Engineer: A phenylalanine sits on a strand of human ISCU, the iron-sulfur cluster assembly enzyme, within the site this 92-residue minibinder is modelled against.

The target is: YHKKVVDHYENPRNVGSLDKTSKNVGTGLVGAPACGDVMKLQIQVDEKGKIVDARFKTFGCGSAIASSSLATEWVKGKTVEEALTIKNTDIAKELCLPPVKLHCSMLAEDAIKAALADYKLKQEPKKGEAEKK

The starting binder is: ENEVLIEEDEEDEEIIEDFWDRLEKLYDKYYGKPSRYKEYREDFDEIYKDFVKRLRKKYPKLFKKYYDKGKYELEFIPDKNGRSRLAFVKKQ

Folding the sequences together gives this model.
């Protein structure tokens, strides 16, 4: 593994959980359990639309852990809209991921998108009648 | 047909939540203990096996069509709106 992957693996940033029932918390759950690569990534957004906290718990190889660790660092301080611009290719480049590990950065991007989508759904007015289809 | 979404209902949400709750407890048990990776992996596989068993019981035709033939695996993927969805995803 590249030294940045080793650093994030041995010193992961933002490991933990947030209250998934909070209106201000979005939870992203992604991955392929059969391969052992699954990620939980959570974001907490303030009233200004800024991500003020991000946490993760990731099952998988060192590259999967490093990708989610880096992702939580990068989304903190960004708005929801800015965080959606984070791409797997940016994560893979920063961590120098080899081709066989590129799916780890894709999972991290997917986790960000899923957390933000969950958050956005919670902000919608109670047209909750339409959610049941 | 590379990705086949499961139409999740309220019971499926409970099954999925239980799966992730068990994984979270597993994470906390083995976090920082790399020498115990074999034990961790065995427990992970047991949690996943139970999750598959519960879903297979509910969706036997879908599992027979996609999962049991070995061409697809279960994954949590974002849908077109970014939401995490359970799906059969075609193996590479």
């Amino acid at each position: 593994y590249h030294k940045k992957v080793v650093d994030h693996y041995e010193n992961p940033r933002n490991v933990g959980s947030l209250d998934k029932t909070s209106k201000n918390v979005g939870t992203g759950l992604v991955g392929a359990p059969a391969c052992g690569d699954v990620m939980k990534l959570q974001i907490q957004v303030d009233e200004k639309g800024k991500i003020v906290d991000a946490r993760f718990k990731t099952f998988g190889c060192g590259s999967a852990i490093a990708s989610s660790s880096l992702a939580t660092e990068w989304v903190k301080g960004k708005t929801v809209e800015e965080a959606l611009t984070i791409k797997n290719t940016d994560i893979a480049k920063e961590l120098c991921l080899p081709p066989v590990k590129l799916h780890c950065s894709m999972l991290a991007e997917d986790a960000i998108k899923a957390a933000l989508a969950d958050y956005k759904l919670k902000q919608e007015p109670k047209k909750g009648e339409a959610e049941k289809k | 047909e590379n990705e086949v979404l499961i139409e999740e209902d309220e019971e499926d949400e409970e099954i999925i939540e239980d799966f992730w709750d068990r994984l979270e407890k597993l994470y906390d048990k083995y976090y920082g203990k790399p020498s115990r990776y074999k034990e961790y992996r065995e427990d992970f596989d047991e949690i996943y096996k139970d999750f598959v068993k519960r879903l297979r019981k509910k969706y036997p035709k879908l599992f027979k069509k996609y999962y049991d033939k070995g061409k697809y695996e279960l994954e949590f993927i974002p849908d077109k709106n970014g939401r995490s969805r359970l799906a059969f995803v075609k193996k590479q």

How do they meet?

Analyst: All structures and changes in binding here are predictions, not measurements. That phenylalanine, target Phe59, touches binder Leu23, Tyr27, Tyr40 and Phe44. Binder Trp20 rests against target Leu29, Val38 and Met39, while acids on the binder's first helix pair with target Lys20, Lys40 and Lys57. On the binder's second strand, Phe76 shares a backbone hydrogen bond with target Gly31.

Engineer: Each step mutates the running best, initially the starting binder. What about E3K/E7P?

Analyst: Neither glutamate, in the first strand and a loop, has a steady target contact. Predicted affinity is lower. The replacements make none either, and although contacts shift elsewhere, the cause is unclear.

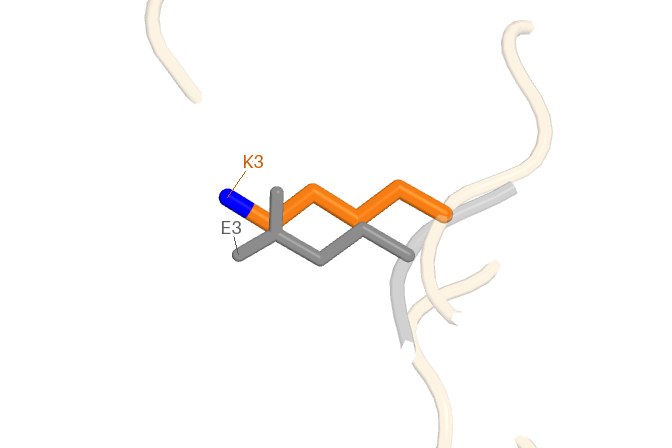
E3K has no target residue near enough to draw; close-ups show old side chains gray, new ones orange and target residues blue. The close-ups each come from a single predicted structure, whose polar contacts are dashed; the text follows the consensus of the predictions, so the two can differ.

Engineer: And R41K/A87G?

Analyst: Binder Arg41, on the second helix, grazes target Pro33 through Gly36; Ala87, on the third strand, has no steady contact. This pair lowers predicted affinity. Neither new residue engages ISCU, and glycine may loosen its strand.

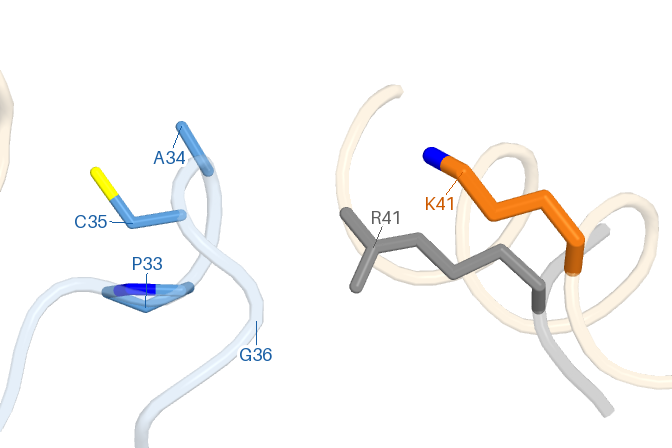
R41K beside target Pro33, Ala34, Cys35 and Gly36.

Engineer: What does E24D/R41M do?

Analyst: Besides replacing Arg41, it shortens the first helix's Glu24, which hydrogen-bonds to target Ser17 and forms salt bridges with Lys40 and Lys57. Predicted affinity is about the same, so the start stays. Aspartate keeps those partners, suggesting either acid fits, while methionine makes no lasting contact.

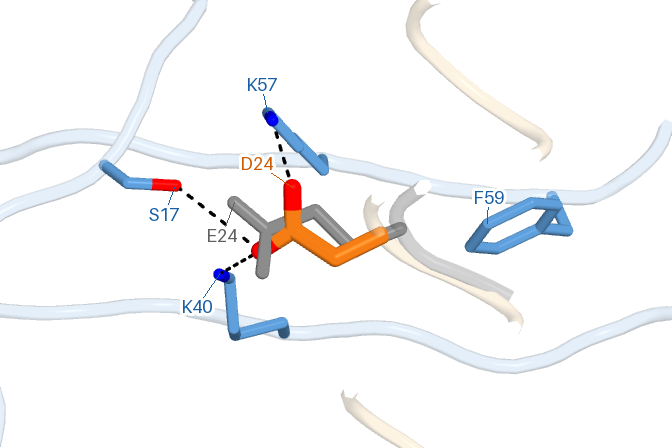
E24D with target Ser17, Lys40, Lys57 and Phe59.

Engineer: How about Y27F/E73M/G82T/R83L?

Analyst: Binder Tyr27 lies against target Val15, Lys57, Thr58 and Phe59. On the binder's strands, Glu73 brushes target Ala32, Ala34 and Cys35, Gly82 shares a backbone hydrogen bond with target Ala114, and Arg83 skims target Ala117 and Leu121. Predicted affinity comes out lower. Phenylalanine keeps tyrosine's partners, and methionine and leucine add packing, but threonine loses the backbone bond. That loss may contribute, though it isn't isolated.

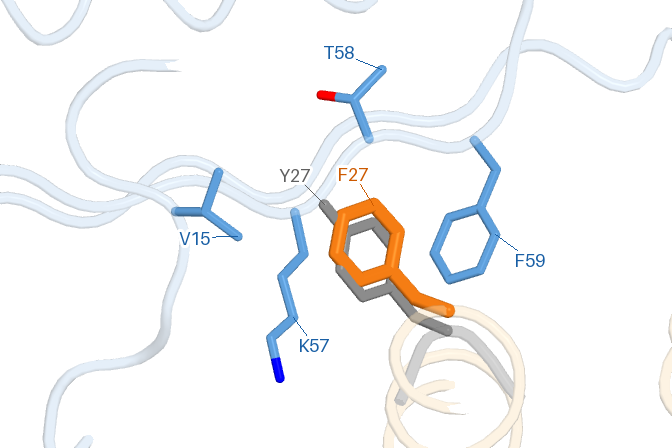
Y27F with target Val15, Lys57, Thr58 and Phe59.

Engineer: And R41T/E73L/E75H/N81F?

Analyst: Binder Glu75, on the second strand, rests on target Ala32. The binder's loop residue Asn81 grazes target Ala117, and the other two also touch only lightly. Predicted affinity is lower. Histidine reaches target Gly31 as well as Ala32, but leucine and phenylalanine hardly engage, perhaps leaving greasy surface exposed.

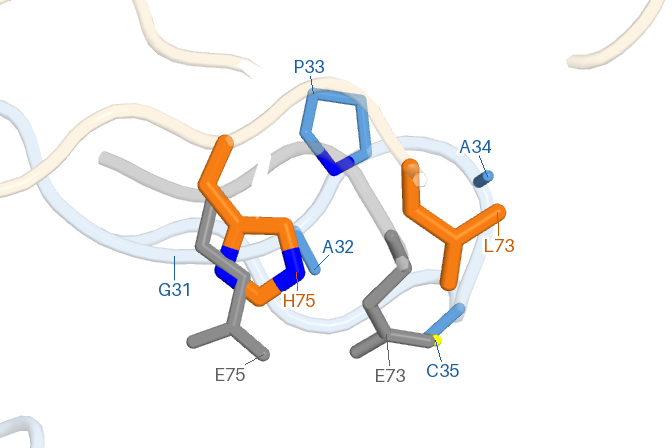
E75H and E73L beside target Gly31 through Cys35.

Engineer: What happens with E24I/Y27M/F44W?

Analyst: It replaces the lysine-pairing acid, the tyrosine against target Phe59, and the second helix's Phe44, which contacts target Pro33, Gly36, Val38 and Phe59. Predicted affinity is far lower. The binder cannot be placed reliably, so new contacts are unknown. Lost charge pairing and disrupted aromatic packing are both plausible causes.

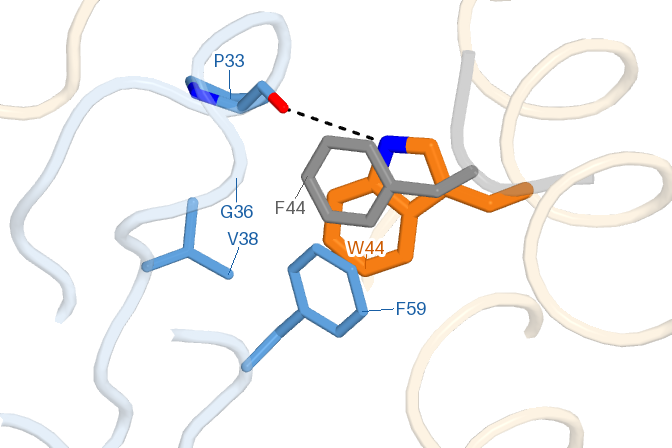
F44W with target Pro33, Gly36, Val38 and Phe59.

Engineer: What about E73L/N81E?

Analyst: Both original residues only skim ISCU. Predicted affinity is essentially unchanged, and neither mutation is kept. Leucine remains marginal, while glutamate reaches target Lys133. Contacts at that chain end may be worth little, or be offset by packing lost along the binder's first helix.

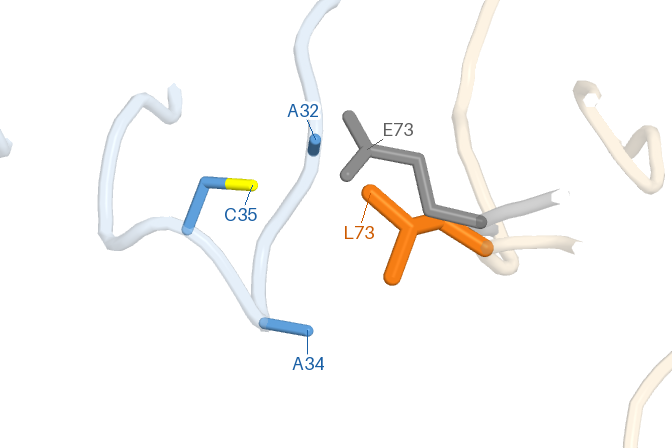
E73L near target Ala32, Ala34 and Cys35.

Engineer: And Y27S/L74F?

Analyst: Binder Tyr27 covers the patch around target Phe59, while Leu74, on the binder's second strand, brushes target Ala32 and Pro33. The result is much lower predicted affinity, with no dependable bound arrangement. Serine probably cannot replace the ring's packing, though the bulkier strand residue could also interfere.

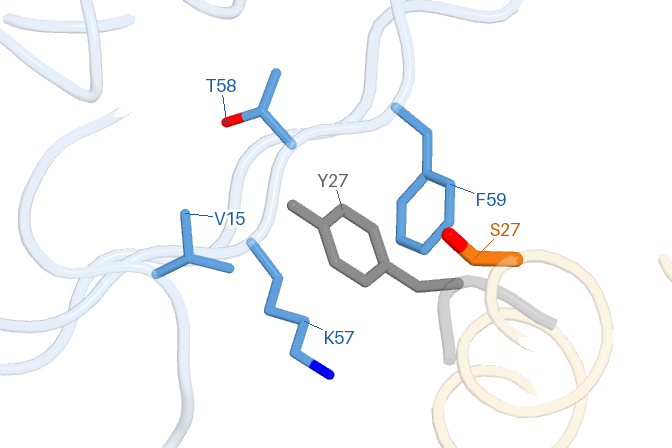
Y27S with target Val15, Lys57, Thr58 and Phe59.

Engineer: How does W20F/Y27F fare?

Analyst: Alongside Tyr27, this changes binder Trp20, which sits against target Leu29, Val38 and Met39. Predicted affinity is lower. Binder Phe20 trades target Met39 for Phe59, and binder Phe27 loses target Thr58. Both salt bridges to target Lys20 disappear too, so the smaller side chains may seat the helix differently.

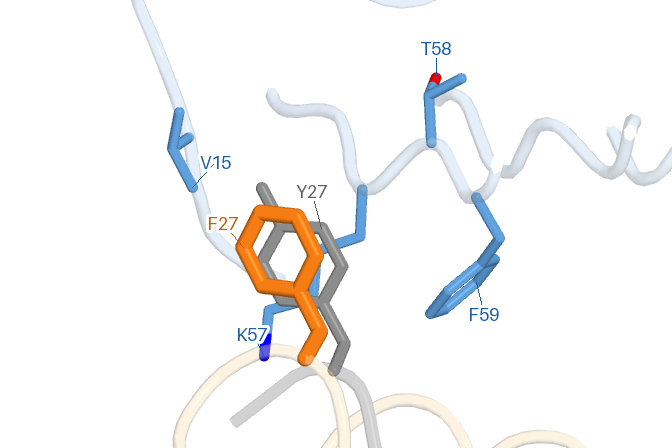
Y27F beside target Val15, Lys57, Thr58 and Phe59.

Engineer: What of I16V/S35K/R54K?

Analyst: These helix and loop positions have no steady hold on ISCU. The step gives lower predicted affinity. Valine just reaches target Leu29, and binder Tyr27 loses target Val15 and Lys57, suggesting an indirect effect on helix placement.

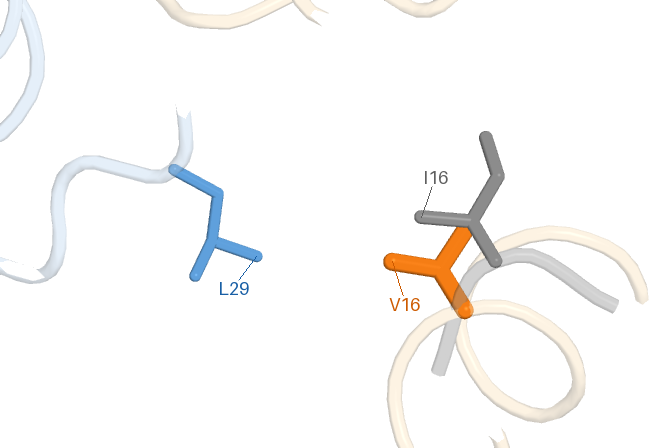
I16V near target Leu29.

Engineer: And E24D/P78V?

Analyst: Binder Glu24 holds target Ser17, Lys40 and Lys57; Pro78, on the binder's second strand, leans on target Asp110. Predicted affinity is far higher, making this the running best. Both replacements keep the same partners, so contacts don't explain the gain. Since E24D changed little alongside R41M, one possibility is that valine, which suits strands better than proline, steadies the sheet.

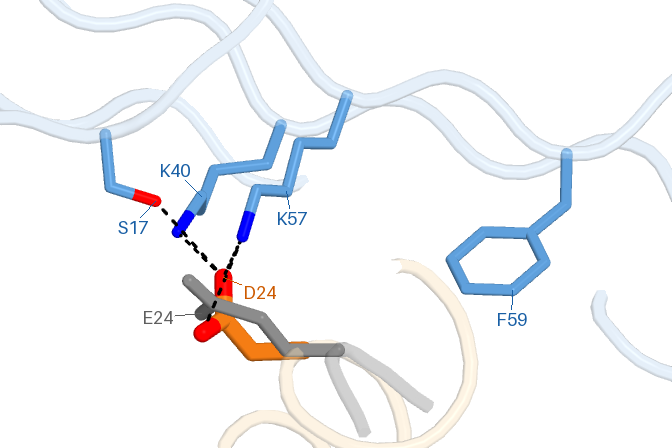
E24D beside target Ser17, Lys40, Lys57 and Phe59.

Engineer: From there, what does E10W/D21L/E73I/E75S do?

Analyst: On the first helix, binder Glu10 has no steady partner and Asp21 pairs with target Lys20. The two strand glutamates lie by target Ala32, Ala34 and Cys35. Predicted affinity is lower. Serine adds a hydrogen bond to target Gly31's backbone, but both salt bridges to target Lys20 vanish, and binder Phe76 leaves target Pro33. Those losses may outweigh the new bond.

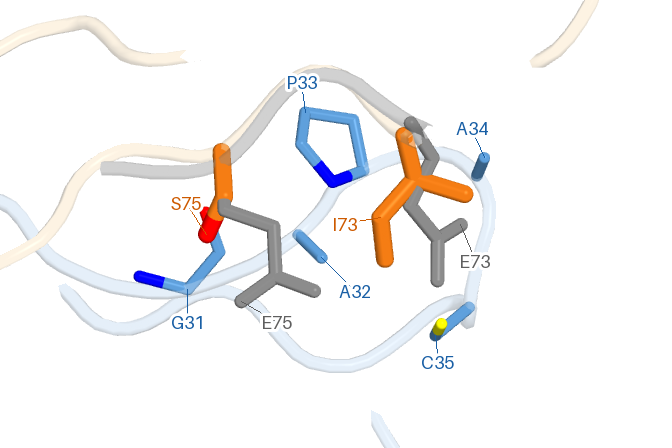
E75S and E73I beside target Gly31 through Cys35.

Engineer: How about E17Q/E73V?

Analyst: Binder Glu17, on the first helix, forms a salt bridge with target Lys20, and binder Glu73 grazes target Ala34 and Cys35. Predicted affinity holds about level, so the running best stands. Glutamine still touches the lysine without pairing charges, and valine settles against target Ala34, possibly compensating.

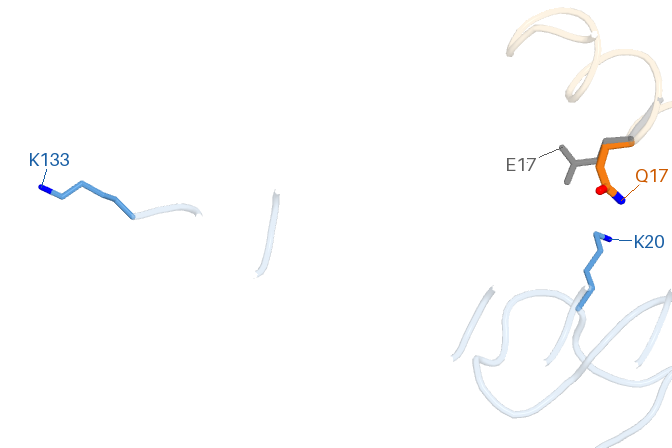
E17Q with target Lys20 and Lys133.

Engineer: And Y27H/Y67F/E73R?

Analyst: Binder Tyr27 now contacts target Val15, Lys57 and Phe59. Binder Tyr67, on the third helix, has no steady partner, and Glu73 is peripheral. There is little change in predicted affinity, and nothing carries forward. Histidine retains target Lys57 and Phe59, suggesting another ring can serve here, while arginine meets target Cys35.

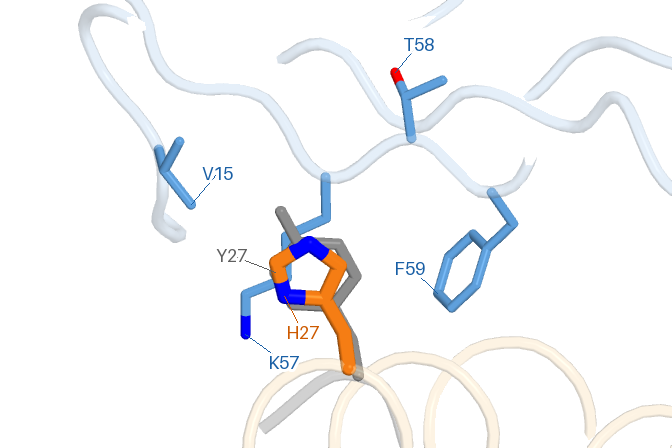
Y27H with target Val15, Lys57, Thr58 and Phe59.

Engineer: What about E14R/D43E/L74I?

Analyst: The two helical acids lack steady target contacts, and binder Leu74 skims target Ala32 and Pro33. Predicted affinity stays about the same, leaving the running best in place. Only isoleucine brushes ISCU, at Pro33, which may explain the tolerance.

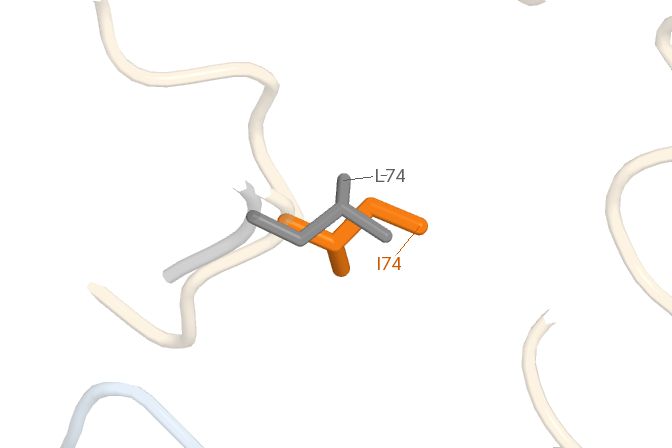
L74I, with no target residue near enough to draw.

Engineer: What comes of D9S/Y40M/K49R/Y67M?

Analyst: Of these, only binder Tyr40, on the second helix, steadily touches the target, at Phe59. Predicted affinity is higher, and all four mutations join the running best. Binder Met40 keeps that contact, and Tyr27 regains target Thr58. Flexible methionine might fit the ring better, but no single mutation can be credited.

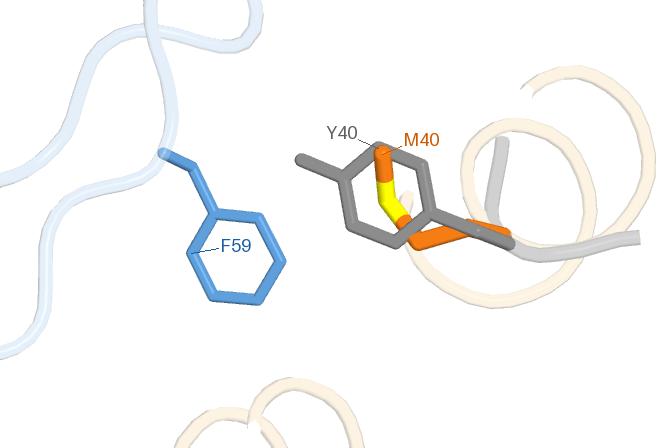
Y40M beside target Phe59.

Engineer: And D12S/D43E/D50E?

Analyst: These aspartates, on the binder's first two helices, make no lasting contact with ISCU. Predicted affinity is slightly higher, so the mutations are kept. The replacements make none either, and the contacts leave this small gain unexplained.

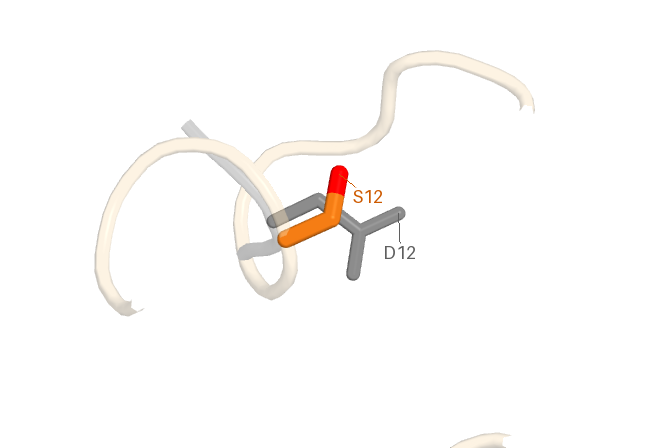
D12S, with no target residue near enough to draw.

Engineer: How does E14K/D24E fare?

Analyst: Binder Glu14 has no steady partner, while Asp24 engages target Ser17, Lys40 and Lys57. Predicted affinity hardly moves, and the running best stays. Lysine finds no partner and glutamate keeps aspartate's, again suggesting that either acid serves.

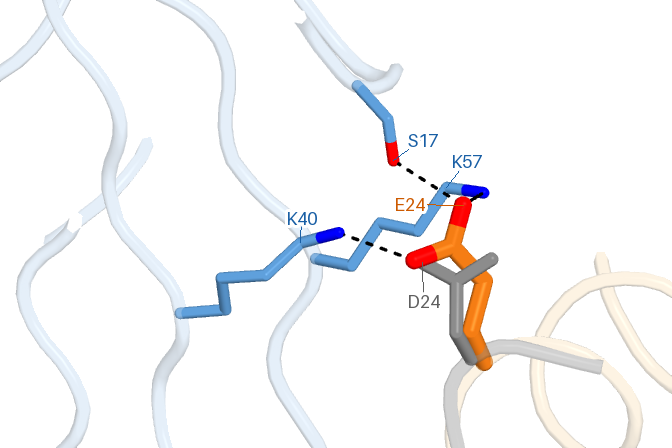
D24E with target Ser17, Lys40 and Lys57.

Engineer: What about D24R/F44I/Y48V?

Analyst: That changes the same acid and two rings on the binder's second helix: Phe44, spanning target Pro33, Gly36, Val38 and Phe59, and binder Tyr48, against target Pro33 and Ala34. Predicted affinity is far lower, and no trustworthy complex emerges. Arginine could repel the target's lysines, and the smaller side chains could leave gaps, but these effects aren't separated.

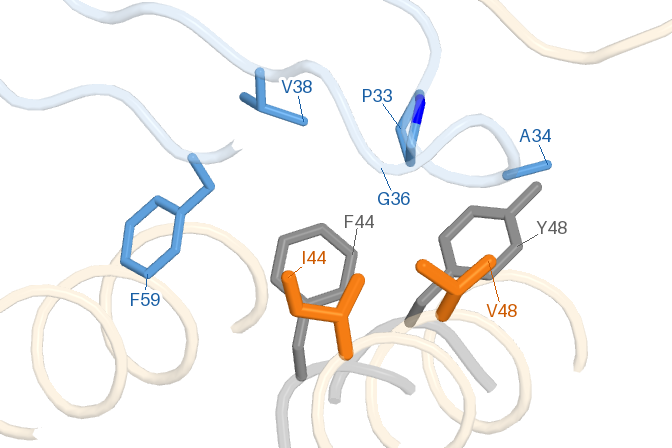
F44I and Y48V with target Pro33, Ala34, Gly36, Val38 and Phe59.

Engineer: Which design is best overall?

Analyst: The one carrying D9S/D12S/E24D/Y40M/D43E/K49R/D50E/Y67M/P78V. Its predicted affinity is far higher than the start's, and its interface is modelled with confidence.

Its sequence is: ENEVLIEESEESEEIIEDFWDRLDKLYDKYYGKPSRYKEMREEFDEIYREFVKRLRKKYPKLFKKYMDKGKYELEFIVDKNGRSRLAFVKKQ

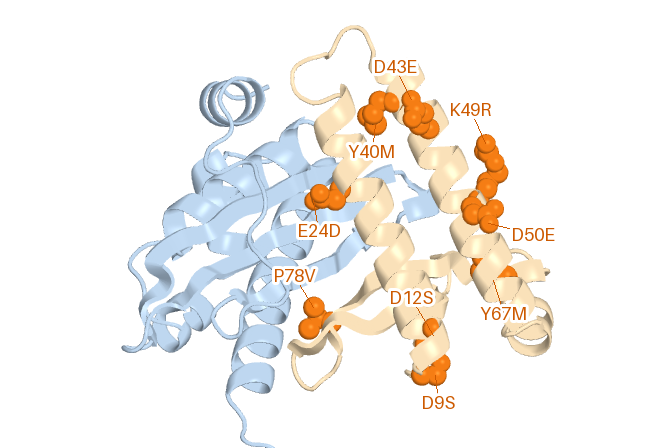
The final complex, with the target pale blue, the binder pale orange and side chains that differ from the start as orange spheres.

Engineer: So what does ISCU want from a binder?

Analyst: The predictions favor hydrophobic cover over target Phe59, Val38 and Pro33. Binder Trp20, Tyr27, Phe44 and Tyr48 supply rings, supported by Phe19, Leu23, Leu26 and Met40. At binder position 27, histidine is tolerated in one combination, whereas both steps containing phenylalanine have lower predicted affinity.

Beside that patch, they favor acids facing lysines: aspartate or glutamate at binder position 24 for target Lys40 and Lys57, with binder Asp21 and Asp28 pairing with target Lys20 and Lys57 respectively. Along the sheet, the favored design has valine at position 78 and hydrogen bonds from binder Phe76 and Ser84 to the backbone of target Gly31 and Leu29.

They disfavor combinations that strip out the central rings or the acid at position 24, and show no clear reward for hydrophobic residues at peripheral position 73. Because every step combines mutations, these preferences for individual positions remain inferences.